Nanobody designs against a DUF4404 family protein

The target is a DUF4404 family protein from Burkholderiales, or possibly one domain of it: MSQVDRLIEQHILESESHLRHIDELMDQARETSAPLHPALQARLSEIDQMRQAVADDLAGLRMDTGSGDPVQVRSTLQTLGAELEKALAAVMDTGRH

The starting binder is a 114-residue nanobody: QVQLQESGGGLVQAGGSLRLSCAASGSIGTINFMGWYRQAPGKQREFVAISYLDLTLYAGSVKGRFTISRDNAKNTVYLQMNSLEPEDTAVYYCNVRYNGVNYWGQGTQVTVSA

This is the structural model for those sequences.
């Protein structure tokens, strides 16, 4: 196994960890989202669509590590995570007195 | 190597429109990730829009006003900016991720006057 192969595997594992974190945040947002927050529900739907596409790519990279770009996957997951944290923070602020 | 050529910035009045373009060239194949970021004076660079495969994602502050699109034959990404507000004033950067490397354009200034 070359050093390049080890780096690719590391990026895949890190990306899988990011994906799990995104799934946990999605679950938290759904649990804390009131039915009267349609903007949050729409935002979650947008993020979930791109998350699913990234998850499919990650599964493909796992099957054939030479066929894709794990840095692209990781960067996209970082953007999704940041946007999801912003959305969750806004809901928590709205629900406080 | 990937070369990026940005264009389309300028000065516009509030409510106006601009279209940004970013052409990627070089000995390159398919680019799956193309996007736009912006940086206002005294602020951190922030996400505006990405195109990842067939999907798009927008920052909440620009959704409904900005549209990202691409022409894969030309490896070019566009940002149509409508209903511009003074808060959109920033340097806009094209971002391309390809073969494990992030590439950034030189930036193009967008200034929206009240």
């Amino acid at each position: 196994m070359s050093q390049v192969d080890r780096l690719i595997e590391q990026h895949i594992l890190e990306s899988e960890s990011h994906l799990r974190h995104i799934d946990e945040l999605m679950d938290q947002a759904r649990e804390t989202s009131a039915p009267l927050h349609p903007a949050l529900q729409a935002r979650l739907s947008e993020i979930d669509q791109m998350r699913q596409a990234v998850a499919d790519d990650l599964a493909g990279l796992r099957m054939d590590t030479g066929s894709g770009d794990p840095v692209q996957v990781r960067s996209t997951l970082q953007t999704l995570g940041a946007e999801l944290e912003k959305a969750l923070a806004a809901v928590m602020d709205t629900g406080r007195h | 190597q990937v070369q990026l050529q940005e264009s389309g910035g300028g000065l516009v009045q509030a409510g106006g429109s601009l279209r940004l373009s970013c052409a990627a060239s070089g000995s390159i194949g398919t680019i799956n990730f193309m996007g736009w970021y912006r940086q206002a004076p005294g602020k951190q660079r922030e996400f505006v829009a990405i195109s990842y495969l067939d999907l798009t994602l927008y920052a909440g502050s620009v959704k409904g006003r900005f549209t990202i699109s691409r022409d894969n034959a030309k490896n070019t990404v566009y940002l149509q900016m409508n209903s511009l507000e003074p808060e959109d004033t920033a340097v806009y950067y094209c971002n391309v991720r390809y073969n494990g490397v992030n590439y950034w354009g030189q930036g193009t200034q967008v200034t929206v006057s009240a």

All structures and binding outcomes here are computed predictions, not laboratory measurements. Numbering runs sequentially along each chain, without an antibody scheme.

The nanobody lies across two helical stretches of the target and the loop between them. Its CDR2 gathers around target Met50, with Tyr52 hydrogen-bonding to target Asp57. Binder Phe33 and Arg97 meet target Gln72, and the CDR3 backbone bonds to target Asp69. In the framework, Phe47 rests on target Thr79 and Glu83, while Lys63 forms a salt bridge with target Glu46.

Each design swaps binder residues in the parent sequence, the best so far, and is compared with it. Swaps carry forward only where stated.

1. Problem: CDR3's Arg97 lies against target Gln72 and Ser75, hydrogen-bonding to the serine. In your view, does lysine in its place improve predicted binding? Solution: No, predicted binding is worse, and no reliable pose emerges. Lysine keeps the positive charge, so charge alone seems insufficient here.

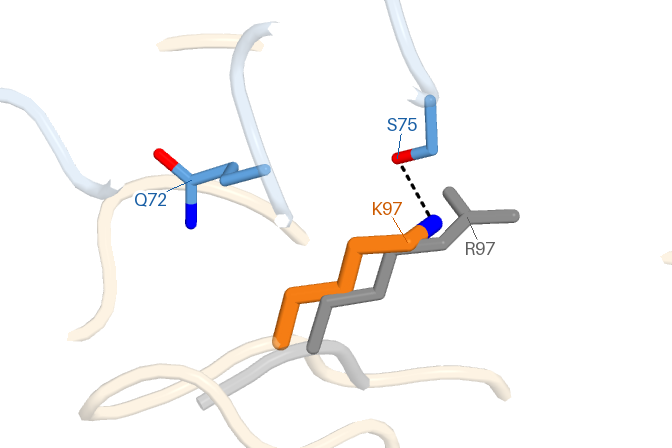
Lysine in place of Arg97 near target Gln72 and Ser75, with the old side chain gray, the new one orange and target residues blue. Here and below, any dashes link polar atoms that lie close in one sampled model; the discussion ignores those that don't recur across predictions.

2. Problem: In CDR2, Tyr52 touches target Met50, Val54 and Thr76 and bonds to Asp57, which binder Leu53 grazes. Tell me whether asparagine in place of Tyr52, with threonine in place of Leu53, leaves predicted binding better or worse. Solution: Worse, with an uncertain pose. Asparagine probably cannot fill the ring's space, though the swaps are not separated.

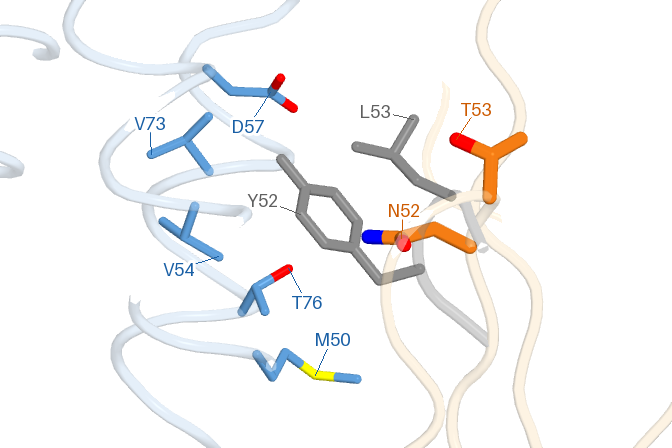
Asparagine at 52 and threonine at 53, with target Met50, Val54, Asp57 and Thr76.

3. Problem: CDR2's Ala59 only brushes target Arg43 and Glu83. How would proline in its place change modelled engagement? Solution: It weakens it, leaving no dependable pose. Proline restricts the backbone, but such faint contacts do not explain the loss.

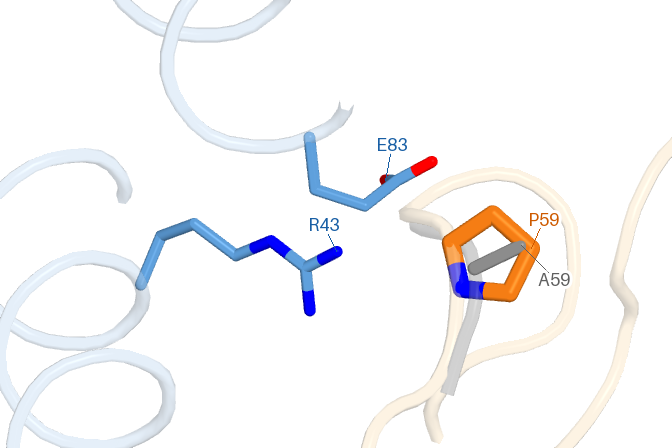
Proline in place of Ala59, with target Arg43 and Glu83.

4. Problem: Tyr52 spans target Met50, Val54, Asp57 and Thr76, Tyr58's backbone bonds to target Arg43, and CDR3's Tyr98 grazes target Asp69. Do asparagine, isoleucine and arginine in their respective places impair predicted binding? Solution: Yes, and the pose is unresolved. Losing the ring at 52 is again a suspect, but two other rings go with it.

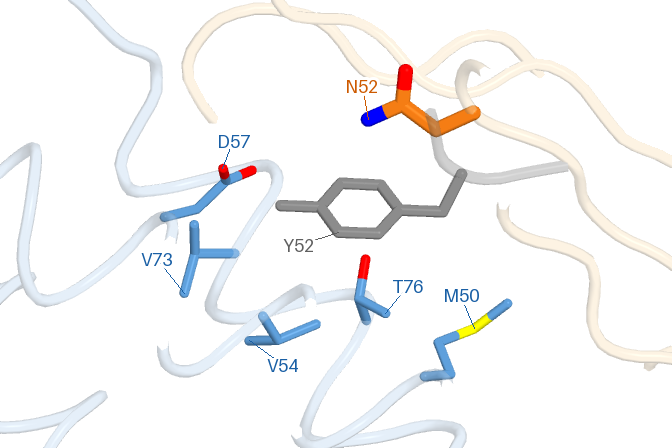
Asparagine in place of Tyr52, with target Met50, Val54, Asp57 and Thr76.

5. Problem: CDR1's Asn32 grazes target Gln72, Arg97 contacts target Gln72 and Ser75, and Gly100's backbone bonds to target Asp69. Would you expect tighter binding with glutamine in place of Asn32, tyrosine in place of Arg97 and lysine in place of Gly100? Solution: Yes, predicted binding improves, and this becomes the parent sequence. Tyr97 hydrogen-bonds to target Asp69 and lies against it, Val71 and Gln72, while Tyr52 adds packing on target Asp57. Gln32 has no lasting contact, and Lys100 just brushes target Asp69. The broader contact may help, but no single swap can take credit.

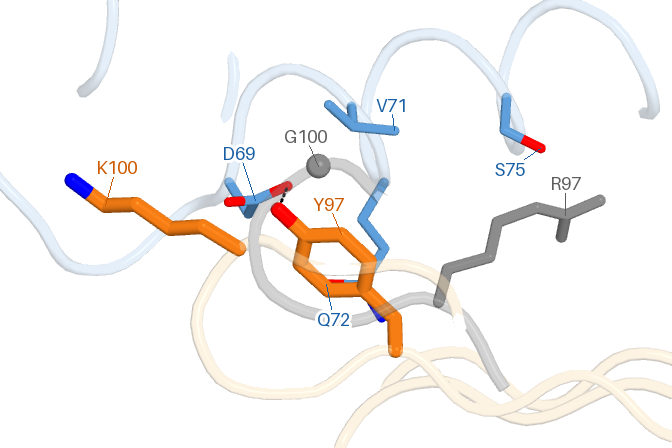
Tyrosine at 97 and lysine at 100, with target Asp69, Val71, Gln72 and Ser75.

6. Problem: CDR3's Asn102 lightly touches target Val71. Is predicted binding better or worse with aspartate in its place? Solution: Much worse, with no trustworthy pose. The shapes are similar, so the likely cost is negative charge near the target's acidic Asp69.

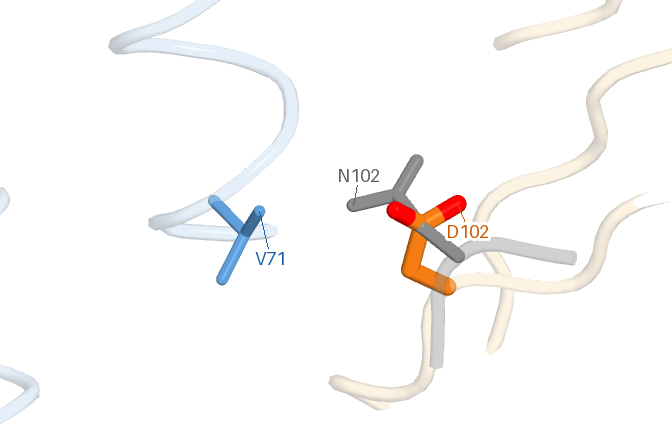
Aspartate in place of Asn102, with target Val71.

7. Problem: CDR2's Leu57 nestles against target Arg43 and Met50. How would isoleucine in its place change modelled engagement? Solution: It weakens it sharply, and the pose becomes uncertain. Isoleucine is just as hydrophobic but branches nearer the backbone, which suggests that shape matters here.

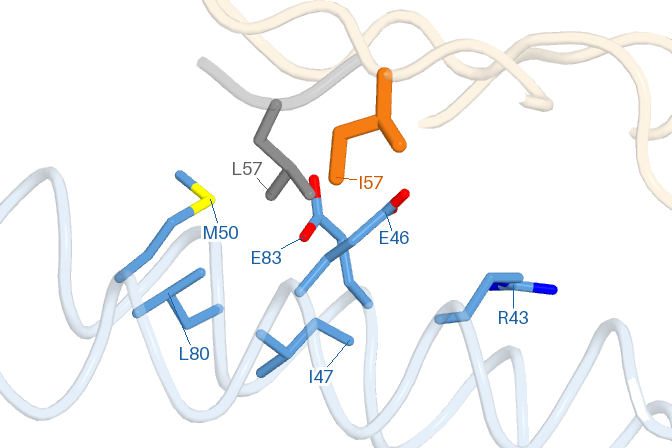
Isoleucine in place of Leu57, with target Arg43, Glu46 and Met50.

8. Problem: CDR1's Phe33 rests on target Gln72. Does tyrosine in its place impair predicted binding? Solution: No, it stays about the same, and the parent sequence is kept. Tyr33 rests on the same glutamine, its hydroxyl apparently adding little.

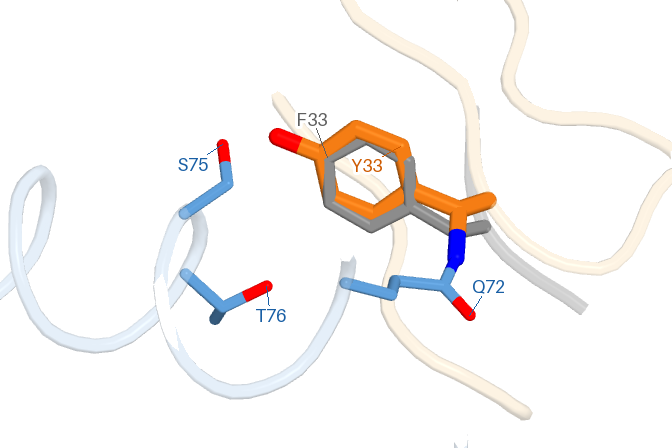
Tyrosine in place of Phe33, with target Gln72, Ser75 and Thr76.

9. Problem: In CDR2, Tyr52 bonds to target Asp57 amid its packing contacts, Leu55 lies on target Gln49 and Met50, and Thr56 grazes that methionine. What is your view: do phenylalanine, tryptophan and valine in their respective places improve predicted binding? Solution: No, it is far worse, with no reliable pose. Phenylalanine lacks the bonding hydroxyl and tryptophan may crowd the helix, but neither is tested alone.

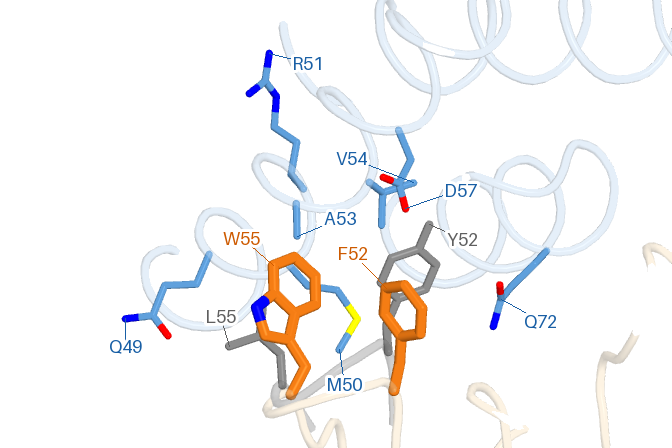
Phenylalanine at 52 and tryptophan at 55, with target Gln49, Met50, Val54 and Asp57.

10. Problem: CDR1's Gln32 has no consistent contact with the target. Tell me whether serine in its place leaves predicted binding better or worse. Solution: Far worse, and the pose is unsettled. The contacts offer no explanation.

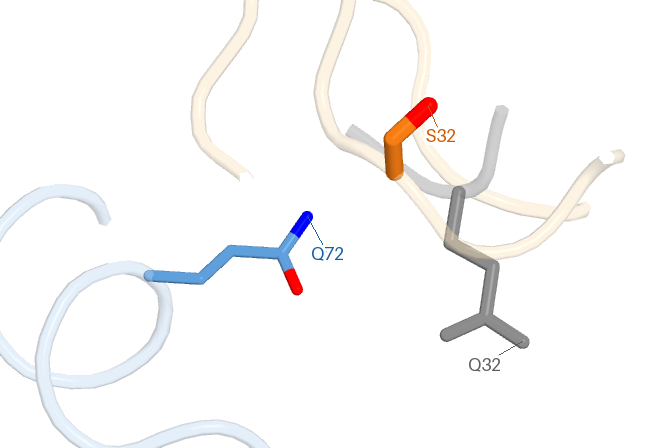
Serine in place of Gln32, with target Gln72.

11. Problem: Ala59 still only brushes target Arg43 and Glu83. How would proline in its place change modelled engagement in the present parent sequence? Solution: It strengthens it, and Pro59 carries forward. The light contacts are unchanged. Proline may steady the backbone, but since it hurt in design 3, any benefit seems to depend on the rest of the sequence.

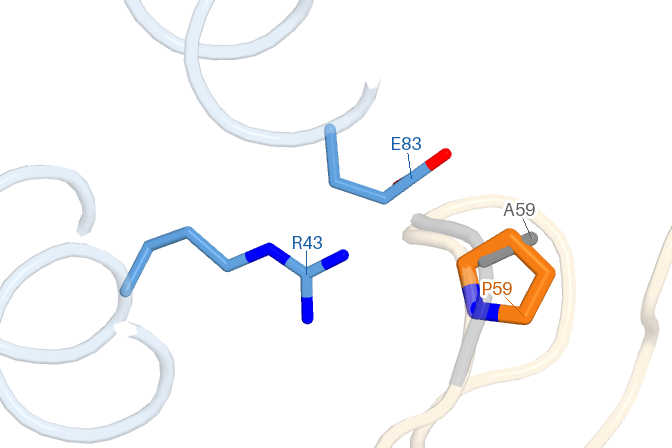
Proline in place of Ala59, with target Arg43 and Glu83.

12. Problem: Phe33 sits against target Gln72. Does isoleucine in its place impair predicted binding? Solution: Yes, severely, and no clear pose remains. A flat ring probably lies against glutamine better than a branched chain, consistent with tyrosine being tolerated.

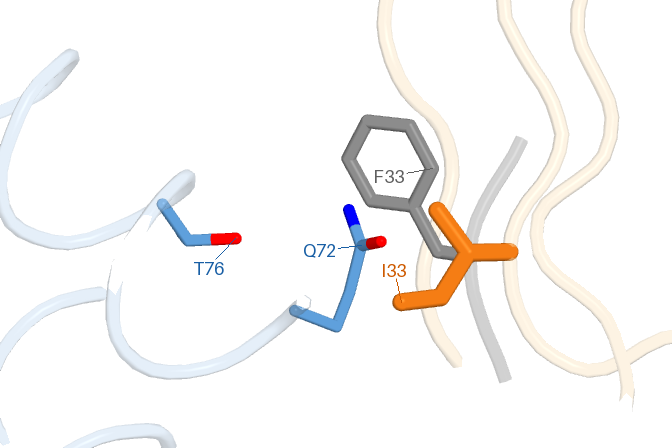
Isoleucine in place of Phe33, with target Gln72 and Thr76.

13. Problem: Phe33 meets target Gln72, Thr56 grazes target Met50, and Tyr58's backbone bonds to target Arg43. Would you expect tighter binding with tryptophan in place of both Phe33 and Tyr58, and isoleucine in place of Thr56? Solution: No, predicted binding is much worse, with a doubtful pose. The larger rings may not fit, though any of the swaps could be responsible.

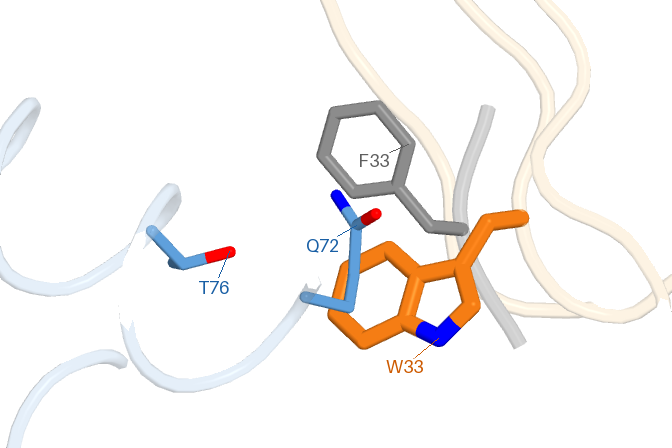
Tryptophan in place of Phe33, with target Gln72 and Thr76.

14. Problem: Leu53 grazes target Asp57, while Tyr97 bonds to target Asp69 and lies against it and Gln72. Is predicted binding better or worse with threonine in place of Leu53 and alanine in place of Tyr97? Solution: Better, and both swaps carry forward. Thr53 brushes target Ala53, and Ala97 keeps only the contact with target Gln72. The tyrosine's hydrogen bond is apparently dispensable. Smaller side chains may allow a closer fit, but their separate effects are unknown.

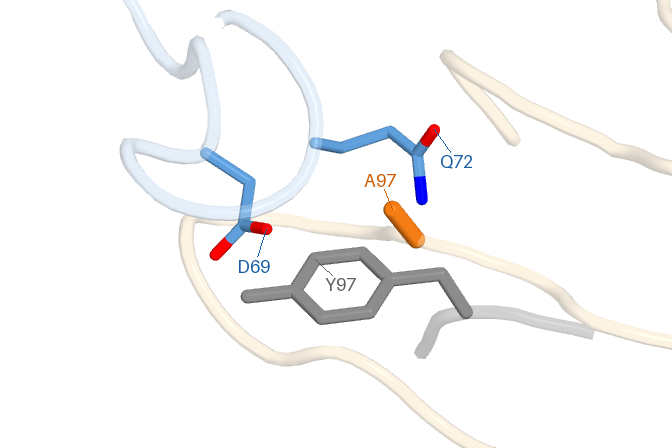
Alanine in place of Tyr97, with target Asp69 and Gln72.

15. Problem: CDR2's Asp54 has no lasting target contact, and Ala97 touches target Gln72. How would serine in place of Asp54, with lysine in place of Ala97, change modelled engagement? Solution: It weakens it greatly, leaving no dependable pose. Lysine is a suspect, given design 1, but this pair cannot settle that.

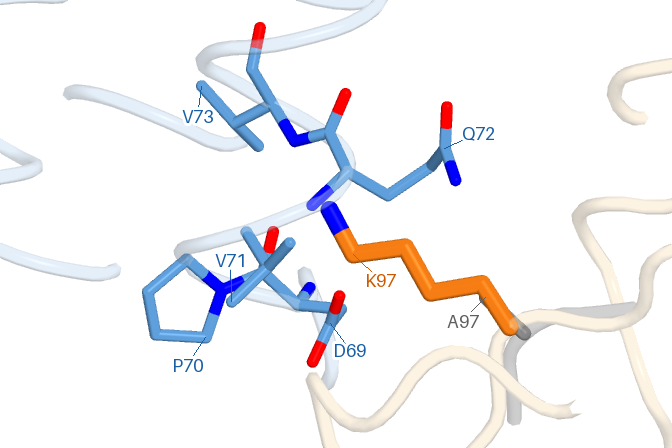
Lysine in place of Ala97, with target Asp69, Val71 and Gln72.

16. Problem: Asn102 now brushes target Asp69 and Gln72. Does aspartate in its place impair predicted binding? Solution: Yes, greatly. Asp102 settles against target Val71, Lys100's backbone gains a bond to target Asp69, and Lys63 no longer sits near the like charge of target Arg43. These apparent gains do not explain the loss, though repulsion from target Asp69 would fit both aspartate designs.

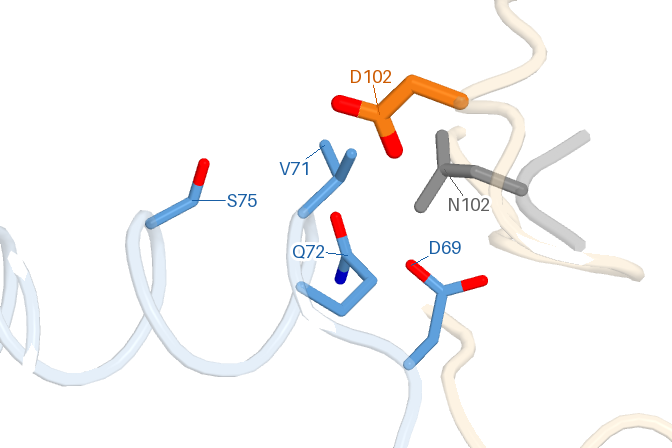
Aspartate in place of Asn102, with target Asp69, Val71 and Gln72.

17. Problem: Ala97 rests on target Gln72. In your view, does lysine in its place, alone, improve predicted binding? Solution: No, it is far worse, with an unresolved pose, so lysine could account for design 15. Since both arginine and tyrosine can be accommodated, neither charge nor size alone explains this.

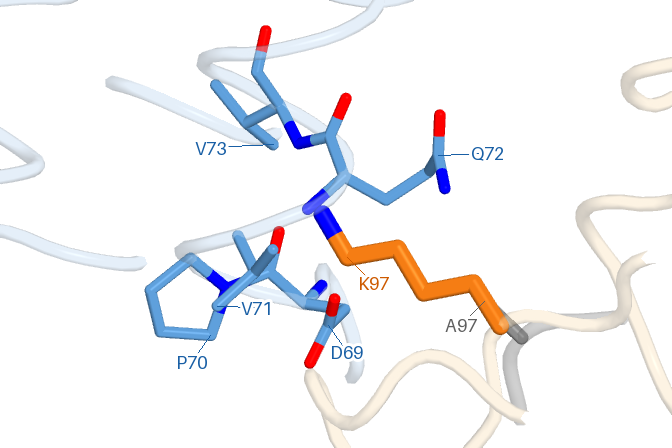
Lysine in place of Ala97, with target Asp69, Val71 and Gln72.

18. Problem: Phe33 still lies on target Gln72. Tell me whether arginine in its place leaves predicted binding better or worse. Solution: Much worse, with no reliable pose. A flexible, charged chain seems a poor substitute for the aromatic ring.

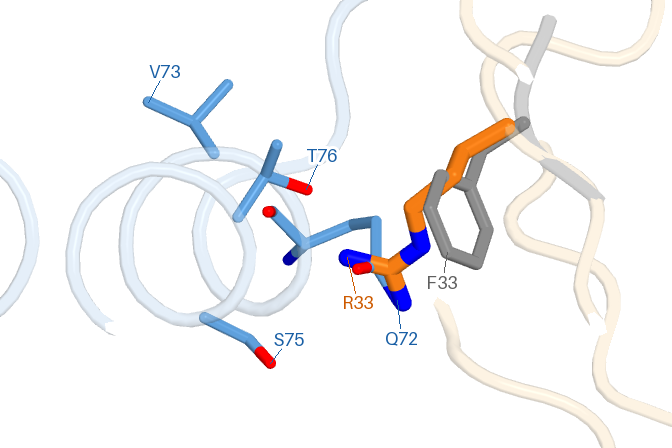
Arginine in place of Phe33, with target Gln72, Ser75 and Thr76.

The best overall is design 14, carrying Gln32, Thr53, Pro59, Ala97 and Lys100: QVQLQESGGGLVQAGGSLRLSCAASGSIGTIQFMGWYRQAPGKQREFVAISYTDLTLYPGSVKGRFTISRDNAKNTVYLQMNSLEPEDTAVYYCNVAYNKVNYWGQGTQVTVSA

It is predicted to bind far better than the start, with a confidently modelled interface. Here binder Gln32 hydrogen-bonds to target Ser67, Asn95 bonds to target Gln72, and Lys100 rests on target Pro70.

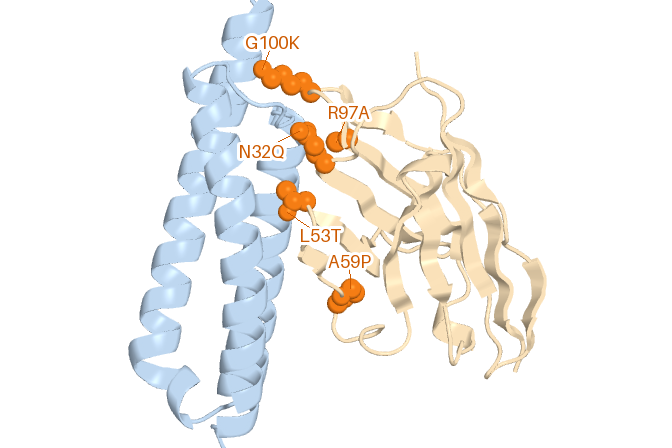
The final complex, target pale blue and binder pale orange, with side chains that differ from the start as orange spheres.

The predictions favor a binder that covers target Met50 with hydrophobic Ile50, Leu55 and Leu57, alongside a Tyr52 that both packs and bonds to target Asp57. Tyr52 and Leu55 were only changed in combination, so their individual importance is inferred. Target Gln72 is best met by phenylalanine or tyrosine at binder position 33, with alanine at 97 in the best design. Binder Phe47, the Tyr58 backbone and the Lys63 salt bridge also support the modelled interface.

The predictions further favor keeping Gln32 and Asn102, and Pro59 once the swaps of design 5 are present. They disfavor serine at 32, isoleucine or arginine at 33, isoleucine at 57, lysine at 97 and aspartate at 102.